# Redesigning a nanobody against a Paenibacillus RNA polymerase alpha domain protein

The target is a DNA-directed RNA polymerase subunit alpha C-terminal domain-containing protein from Paenibacillus.

Target sequence: MGSTFTATGTPLKYQFPMDEVYYKQSIYILASGSRRNPRSIARVLNALHDNGLRTIGDVLRTSLDDLLKLRNFGSTGQQILLELLENFGPGSNL

Starting nanobody, numbered sequentially along the chain: EVQLVESGGGLVQPGGSLRLSCVGSGRGFSEYIFGWYRQAPGQEPEFLARITKEGRISYADSVKGRFTISRDLAKSTVYLQMDYLKPEDTAVYYCNALNIARVRTAWGQGTQVTVSS

Predicted starting complex, target first:
Amino acid sequence: MGSTFTATGTPLKYQFPMDEVYYKQSIYILASGSRRNPRSIARVLNALHDNGLRTIGDVLRTSLDDLLKLRNFGSTGQQILLELLENFGPGSNL
Amino acid sequence: EVQLVESGGGLVQPGGSLRLSCVGSGRGFSEYIFGWYRQAPGQEPEFLARITKEGRISYADSVKGRFTISRDLAKSTVYLQMDYLKPEDTAVYYCNALNIARVRTAWGQGTQVTVSS
């Protein structure tokens, strides 16, 4: 396979590697590492949940392109989600 | 938007070394998180190394101690130094750039590394 990754079509798991044990955990644990306004974080996580993305694994299997198709989830939501994943991801003690 | 071009791949014997380069063009190189990944035929892509815009580095367990990520902001280049190479390291190697604030990402086209005697 000589595939080339696409800029926005590549699943997030390739940019935010995590131990598979976290894939089954609730997306709401992502909130613990953020310094953003809790109301904004809750809105983002609730929007993901309402779109059927309930575990960290569900989120990591999506791409930026997939996220743009979600109801009530725009570019600000994408930015906040990426921040949450960065704060949770491989650079932290997880 | 940043564009990435990898280079430095080639054929090397087991135990050998290679240094990969990923040259970025476009604005805001210092604003990106960079990573190195590889994919062997018939396998899923594998994370190798990551450096944040603040300079924090992480590695996959499979390459820790053998691979070193670094960057030179003045040259807009990210490096992957690969030492003690094994046949299992044979793959196409890709670099990635991610700008969280702008919700932008880019991938290079890949460079082939072959480790064989």

Every structure and binding outcome here is a computer prediction, not a laboratory measurement.

## The CDR loops and the target's Glu86

What happens when the nanobody's Arg50 goes to Lys in CDR2 and Arg104 to Ser in CDR3?

Prediction: The variant scores above the starting design and becomes the current lead. Lys50 keeps arginine's salt bridge to the target's Glu86 but drops its hydrogen bond to the Gln15 backbone. Position 104 has no lasting hold on the target either way, so the contacts leave the gain unexplained.

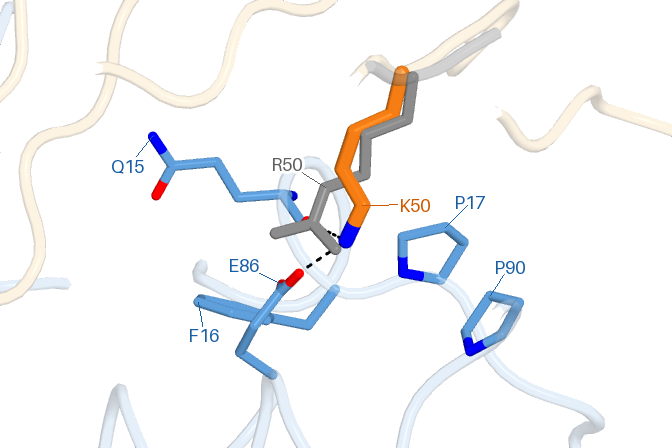
Arg50 to Lys near the target's Gln15 and Glu86, with the old side chain gray, the new one orange and target residues blue. These views use one predicted model apiece and draw its polar contacts as dashes; the text follows the consensus of the predictions, so the two can differ.

How does Ile33 to Arg, in CDR1, fare?

Prediction: It is predicted to bind more tightly and takes over as the current lead. Isoleucine only rests against the target's Glu86, whereas arginine forms a salt bridge with it and hydrogen-bonds to the target's Gln15 backbone. A long, positive side chain seems well matched to an acid beside an available backbone carbonyl. The nanobody's Arg56 also gains a hydrogen bond to the target's Asn87.

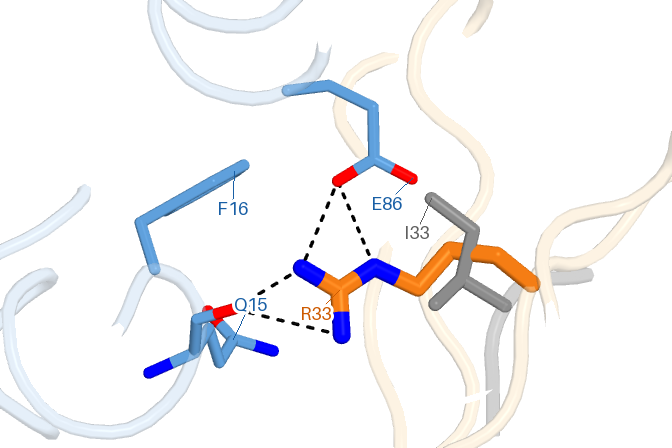
Ile33 to Arg beside the target's Gln15, Phe16 and Glu86.

What about Arg56 to Asn in CDR2, with Ile100 to Leu and Ala101 to Leu in CDR3?

Prediction: This is a poorer predicted binder than the current lead. Asn56 loses the bond to the target's Asn87. Leu100 still lies against the target's Leu82 and Glu86 but trades Glu83 for Phe16, while Leu101 adds a backbone hydrogen bond to the target's Gln79. No single swap can be blamed.

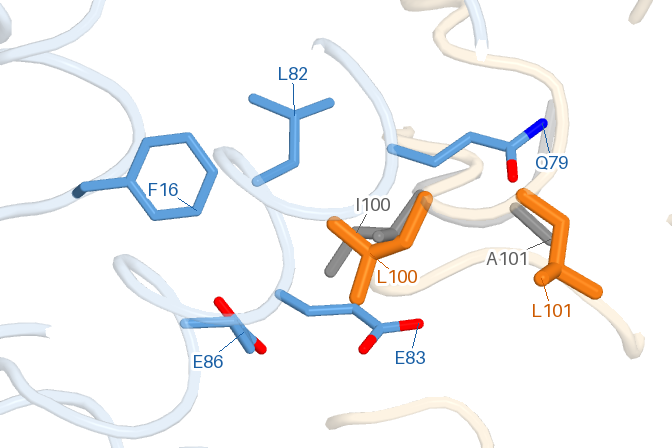
Ile100 to Leu and Ala101 to Leu near the target's Phe16, Gln79, Leu82 and Glu86.

What comes of Leu98 to Ile with Thr105 to Glu, both in CDR3?

Prediction: The calculation disfavors the pair. Ile98 touches the target's Gln15 as well as Phe16, and Glu105 keeps threonine's contacts with the target's Gln15 and Leu64. However, the nanobody's Asn96 loses its hold on Gln15, so the swaps may disturb the hydrogen bonding around that glutamine.

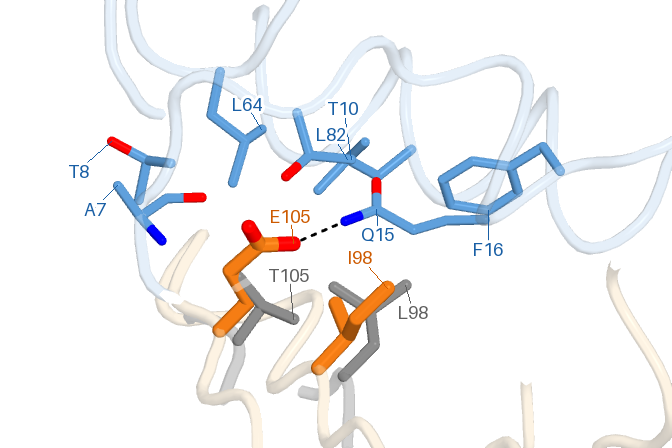
Thr105 to Glu and Leu98 to Ile around the target's Gln15, Phe16 and Leu64.

Suppose Arg33 goes to Lys, Ile100 to Ser and Val103 to Leu, in CDR1 and CDR3?

Prediction: The variant is predicted to bind much more weakly. Lys33 keeps the bond to the target's Gln15 backbone, but neither it nor the nanobody's Lys50 retains a salt bridge to Glu86. Ser100 hydrogen-bonds to that glutamate while covering less of the target helix, and Leu103 extends to the target's Ser75. Lost charge pairing and reduced nonpolar cover are both plausible causes.

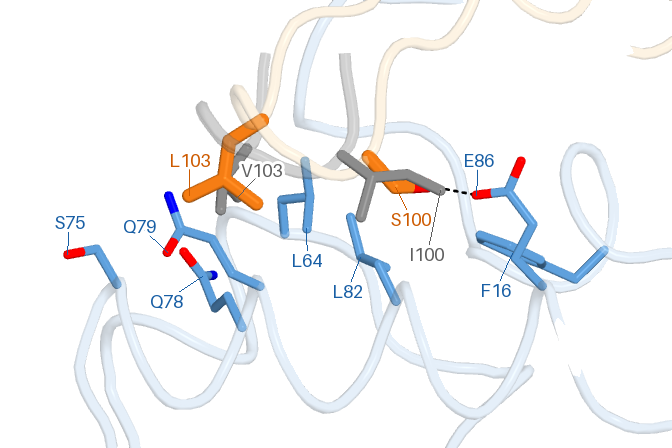
Val103 to Leu and Ile100 to Ser along the target's Ser75, Gln79, Leu82 and Glu86.

And Arg33 to Tyr on its own?

Prediction: It scores below the current lead. The ring leans on the target's Glu86, but the salt bridge and the hydrogen bond to the target's Gln15 backbone both disappear. As with the original isoleucine, bulk apparently cannot replace arginine's charge and hydrogen bonding.

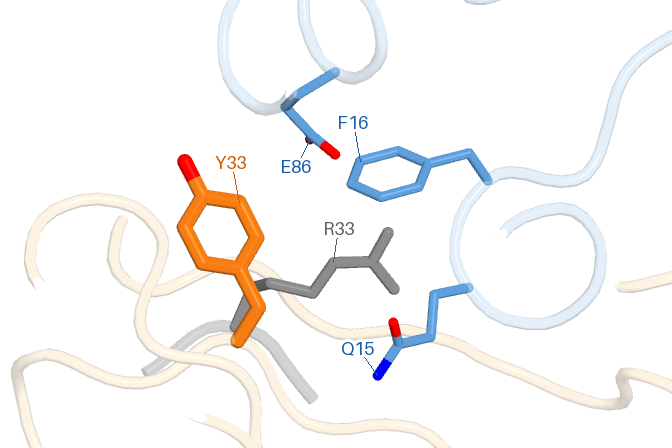
Arg33 to Tyr beside the target's Gln15, Phe16 and Glu86.

## CDR2 and the tip of CDR3

What does Ser58 to Tyr do in CDR2?

Prediction: The variant scores about level with the current lead and is not kept. Serine only grazes the target's Ser92, while tyrosine settles against the target's Pro90. The nanobody's Arg56 loses its bond to Asn87, so the added ring contact may be merely a trade.

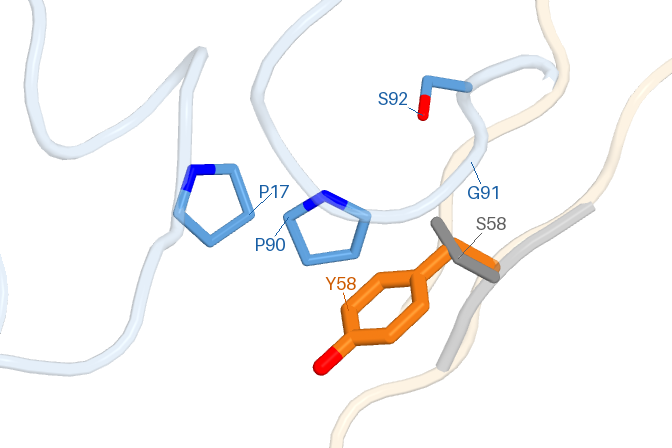
Ser58 to Tyr near the target's Pro17, Pro90 and Ser92.

What if Arg33 goes to Pro in CDR1, with Ile100 to Lys and Ala101 to Arg in CDR3?

Prediction: Together they are predicted to impair binding severely. The calculation cannot place the nanobody reliably, so the new contacts are unknown. Proline cannot supply Arg33's salt bridge or hydrogen bond, and lysine puts a charge where Ile100 covers the target's Leu82. Either might contribute, as might Arg101.

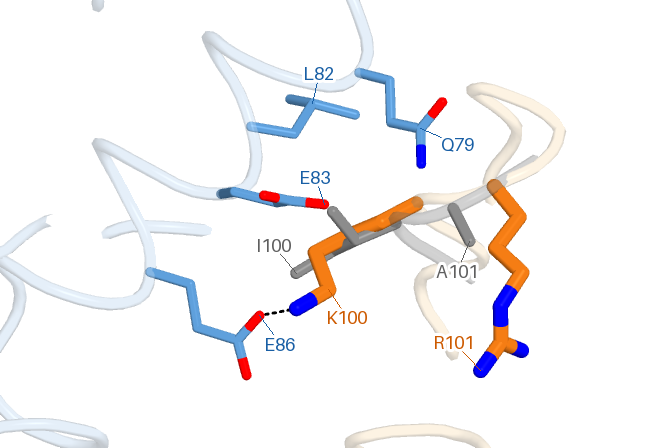
Ile100 to Lys and Ala101 to Arg, with the target's Gln79, Leu82, Glu83 and Glu86.

Does Asn99 to Leu, in CDR3, make a difference?

Prediction: Predicted binding is essentially unchanged, and Asn99 stays. Neither side chain engages the target consistently, so leucine's nonpolar surface presumably has nothing to bury itself against.

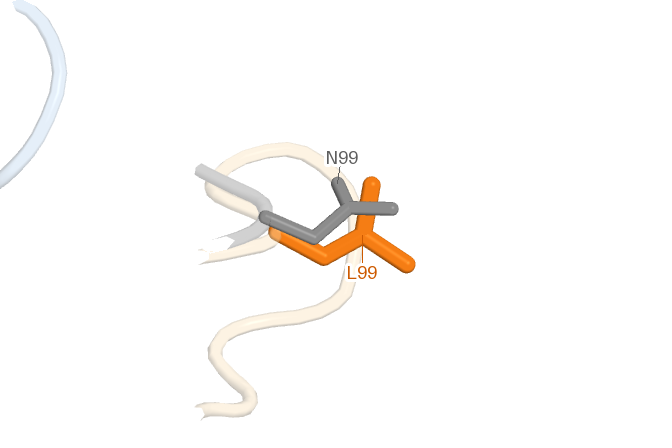
Asn99 to Leu, with no target residue near enough to draw.

How about Glu54 to Ser in CDR2?

Prediction: The calculation has no real preference, and the current lead stands. Neither residue holds on to the target, so this charge seems to matter little. The bond from the nanobody's Arg56 to the target's Asn87 lapses without evident cost.

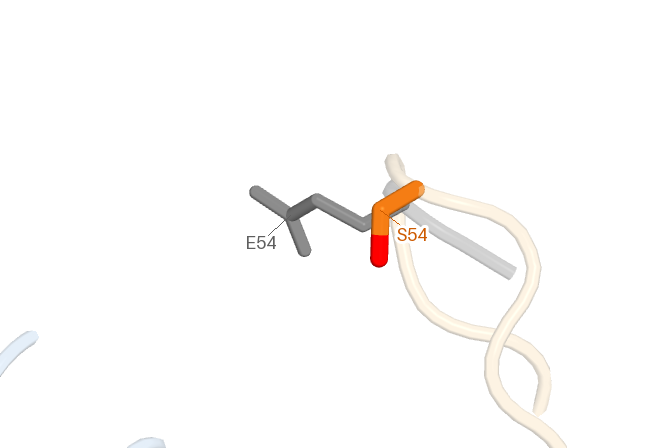
Glu54 to Ser, with no target residue within drawing range.

What follows from Arg56 to Gln, also in CDR2?

Prediction: This variant scores about the same as the current lead and is set aside. Glutamine gives up arginine's hydrogen bond to the target's Asn87 and finds no replacement. That bond looks dispensable, which suggests that losing it was not the main problem in the earlier variant carrying Asn56.

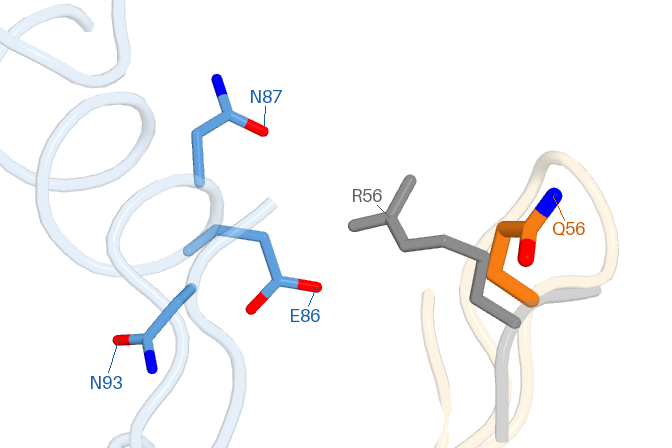
Arg56 to Gln near the target's Glu86, Asn87 and Asn93.

## Around the target's Gln15 and Phe16

Where do Gly28 to Gln in CDR1, Ile57 to Ala in CDR2 and Leu98 to Val in CDR3 take the design?

Prediction: The result is a better predicted binder, and all three swaps enter the current lead. Positions 28 and 57 stay off the target, and Val98 only brushes the target's Phe16, where leucine sat firmly. The nanobody's Ile100 now reaches Phe16, and its Thr105 gains a hydrogen bond to the target's Ala7 backbone, although Lys50 loses its salt bridge. A smaller residue at 98 may let CDR3 settle differently, but the swaps are not tested separately.

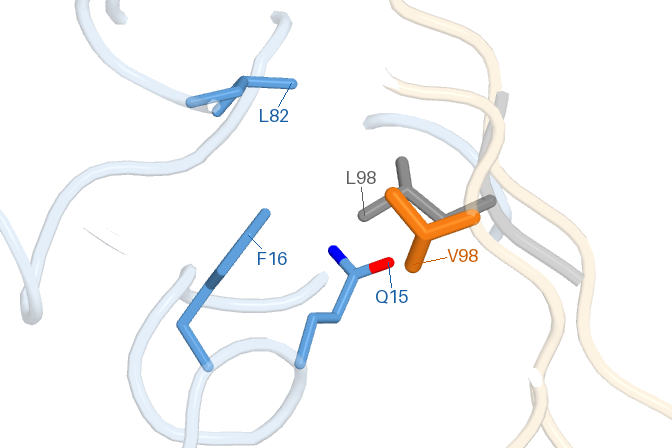
Leu98 to Val near the target's Gln15, Phe16 and Leu82.

What is the effect of Thr52 to Tyr in CDR2, plus Ile100 to Leu and Val103 to Ile in CDR3?

Prediction: The combination is predicted to bind more weakly. Tyr52 presses against the target's Glu86 and hydrogen-bonds to its Ser92 backbone. Leu100 keeps isoleucine's partners, and Ile103 adds the target's Leu64 and Ser75. Despite this broader contact, the nanobody's Asn96 loses its hydrogen bond to the target's Gln15, which may be part of the cost.

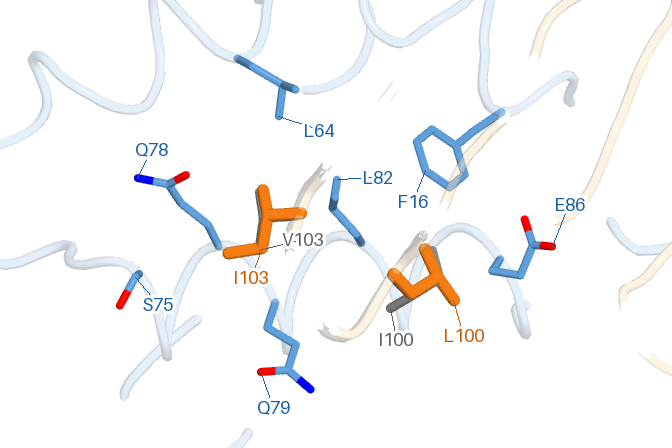
Ile100 to Leu and Val103 to Ile near the target's Phe16, Leu64, Gln79 and Leu82.

How do Lys50 to Arg and Ser58 to Tyr work together in CDR2?

Prediction: They score below the current lead. Arg50 restores a salt bridge to the target's Glu86. Tyr58 lies against the target's Pro90 and Leu94 but sacrifices the hydrogen bond that Ser58 now makes to the Asn93 backbone. Tyr58 was neutral in an earlier lead without that bond, so either swap could be responsible.

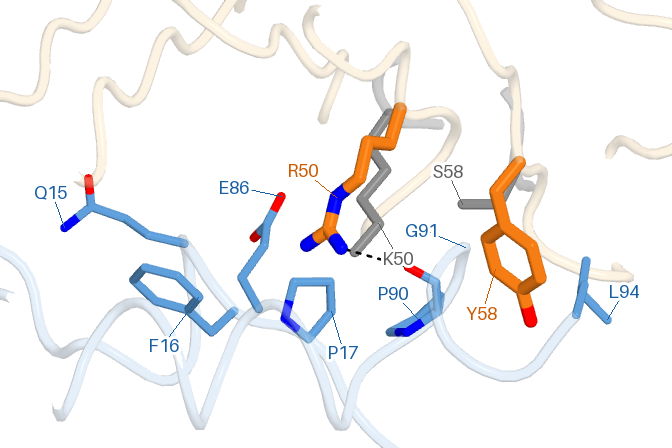
Lys50 to Arg and Ser58 to Tyr near the target's Glu86, Pro90 and Leu94.

What does the calculation make of Thr105 to Tyr in CDR3?

Prediction: It strongly disfavors the swap. Tyrosine keeps the bond to the target's Ala7 backbone and adds contacts with Thr10 and Leu64, but loses threonine's hydrogen bond to Gln15. The nanobody's Trp107 also comes away from the target's Thr6. The ring is probably too large for this site.

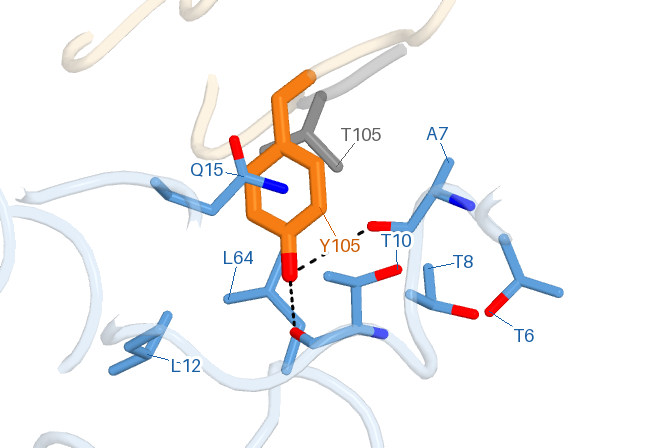
Thr105 to Tyr among the target's Ala7, Thr10, Gln15 and Leu64.

What about Ser58 to Gly and Tyr59 to Phe in CDR2, with Val98 to Tyr in CDR3?

Prediction: This is a far poorer predicted binder. Both CDR2 positions lose touch with the target's Asn93, while Tyr98 fills in against the target's Gln15, Phe16 and Leu82. The nanobody's Asn96, Ile100 and Thr105 lose their links to Gln15, Phe16 and Ala7, respectively. The ring may crowd its neighbors, though the CDR2 swaps could also contribute.

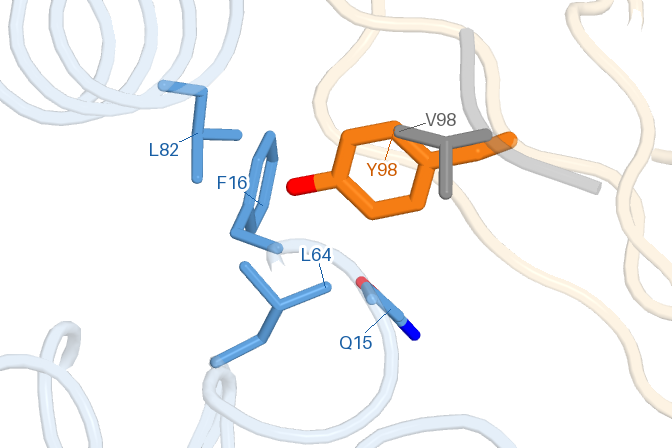
Val98 to Tyr among the target's Gln15, Phe16, Leu64 and Leu82.

How does Thr105 to Glu fare alone?

Prediction: It scores far below the current lead. Glutamate still hydrogen-bonds to the target's Gln15, but the bond to the Ala7 backbone goes. As in the earlier Glu105 variant, the nanobody's Asn96 lets go of Gln15. A longer, charged side chain near the target's nonpolar Ala7 and Leu64 appears to fit poorly.

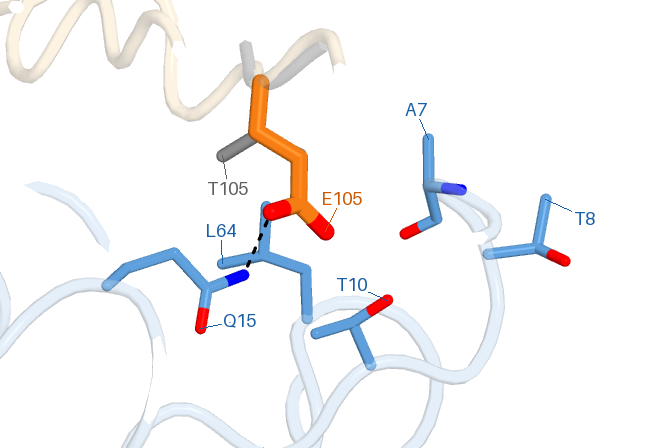
Thr105 to Glu near the target's Ala7, Gln15 and Leu64.

What happens with Tyr59 to Leu in CDR2, and Val98 to Leu and Thr105 to Gln in CDR3?

Prediction: The set is predicted to impair binding. Leu59 only skims the target's Leu94, and Gln105 preserves threonine's hydrogen bonds to the target's Ala7 and Gln15. Leu98 reclaims the target's Phe16 as Ile100 loses it, and the nanobody's Trp107 parts from the target's Tyr14 and Gln15. The longer CDR3 side chains may displace useful neighbors.

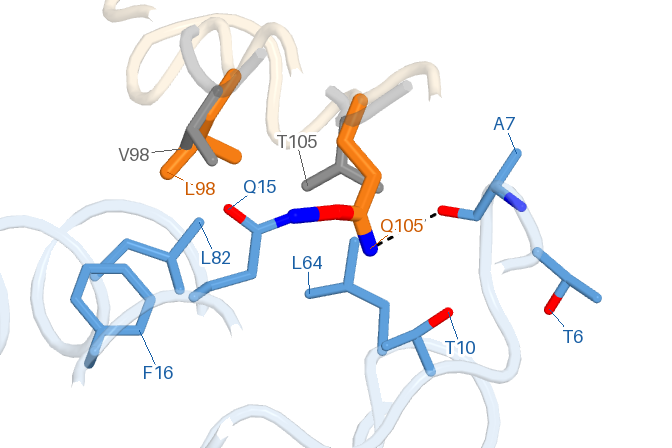
Thr105 to Gln and Val98 to Leu near the target's Ala7, Gln15 and Phe16.

And Asn96 to Leu with Ala101 to Asp, both in CDR3?

Prediction: The variant is predicted to bind far more weakly. Leu96 touches the target's Gln15 but cannot reproduce asparagine's hydrogen bond. Asp101 brings a negative charge close to the target's Glu83, where repulsion is likely. The nanobody's Pro45 and Tyr94 also lose the target's Phe5. Either swap could drive the decline.

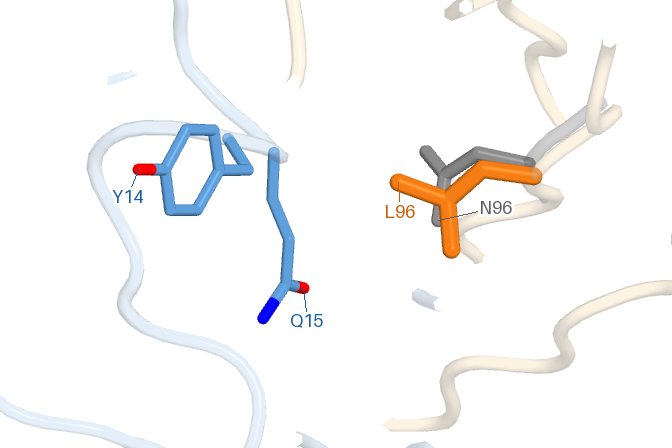
Asn96 to Leu beside the target's Tyr14 and Gln15.

## The whole interface

The best design overall carries Gly28 to Gln, Ile33 to Arg, Arg50 to Lys, Ile57 to Ala, Leu98 to Val and Arg104 to Ser. It scores far above the starting nanobody, and its interface is predicted with confidence.

Final sequence: EVQLVESGGGLVQPGGSLRLSCVGSGRQFSEYRFGWYRQAPGQEPEFLAKITKEGRASYADSVKGRFTISRDLAKSTVYLQMDYLKPEDTAVYYCNAVNIARVSTAWGQGTQVTVSS

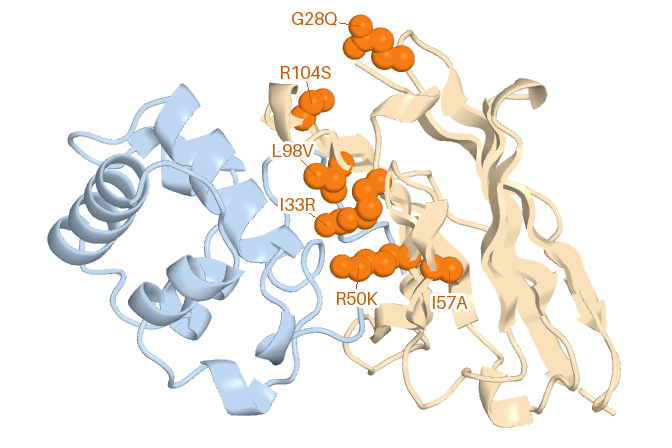
The final complex, with the target pale blue, the nanobody pale orange and side chains that differ from the start as orange spheres.

The predictions favor arginine at nanobody position 33, where it pairs with the target's Glu86 and bonds to the Gln15 backbone. This is the only improvement traced to a single swap.

In CDR3, they favor compact polar residues around the target's Gln15: Asn96 and especially Thr105, which also bonds to the Ala7 backbone. Branched nonpolar Ile100 and Val103 cover the target helix from Gln78 to Glu86, and small Val98 seems to leave Ile100 room to reach Phe16. Apart from Thr105, these preferences rest on combined swaps.

The framework also carries the modelled interface. The nanobody's Tyr37, Pro45, Phe47, Tyr94 and Trp107 supply ring surfaces for the target's Phe5, Tyr14 and Pro17, while its Gln39 and Glu44 add hydrogen bonds. None is varied here. In CDR2, Ser58 bonds to the target's Asn93 backbone, whereas the swaps tried singly at nanobody positions 54, 56 and 99 change little.

The predictions argue against tyrosine at nanobody position 33, bulky or acidic residues at 105 and, less certainly, a ring at 98 or an acid at 101. Above all, they favor side chains that leave their neighbors' contacts with the target's Gln15 and Glu86 intact over ones that simply touch more of the target.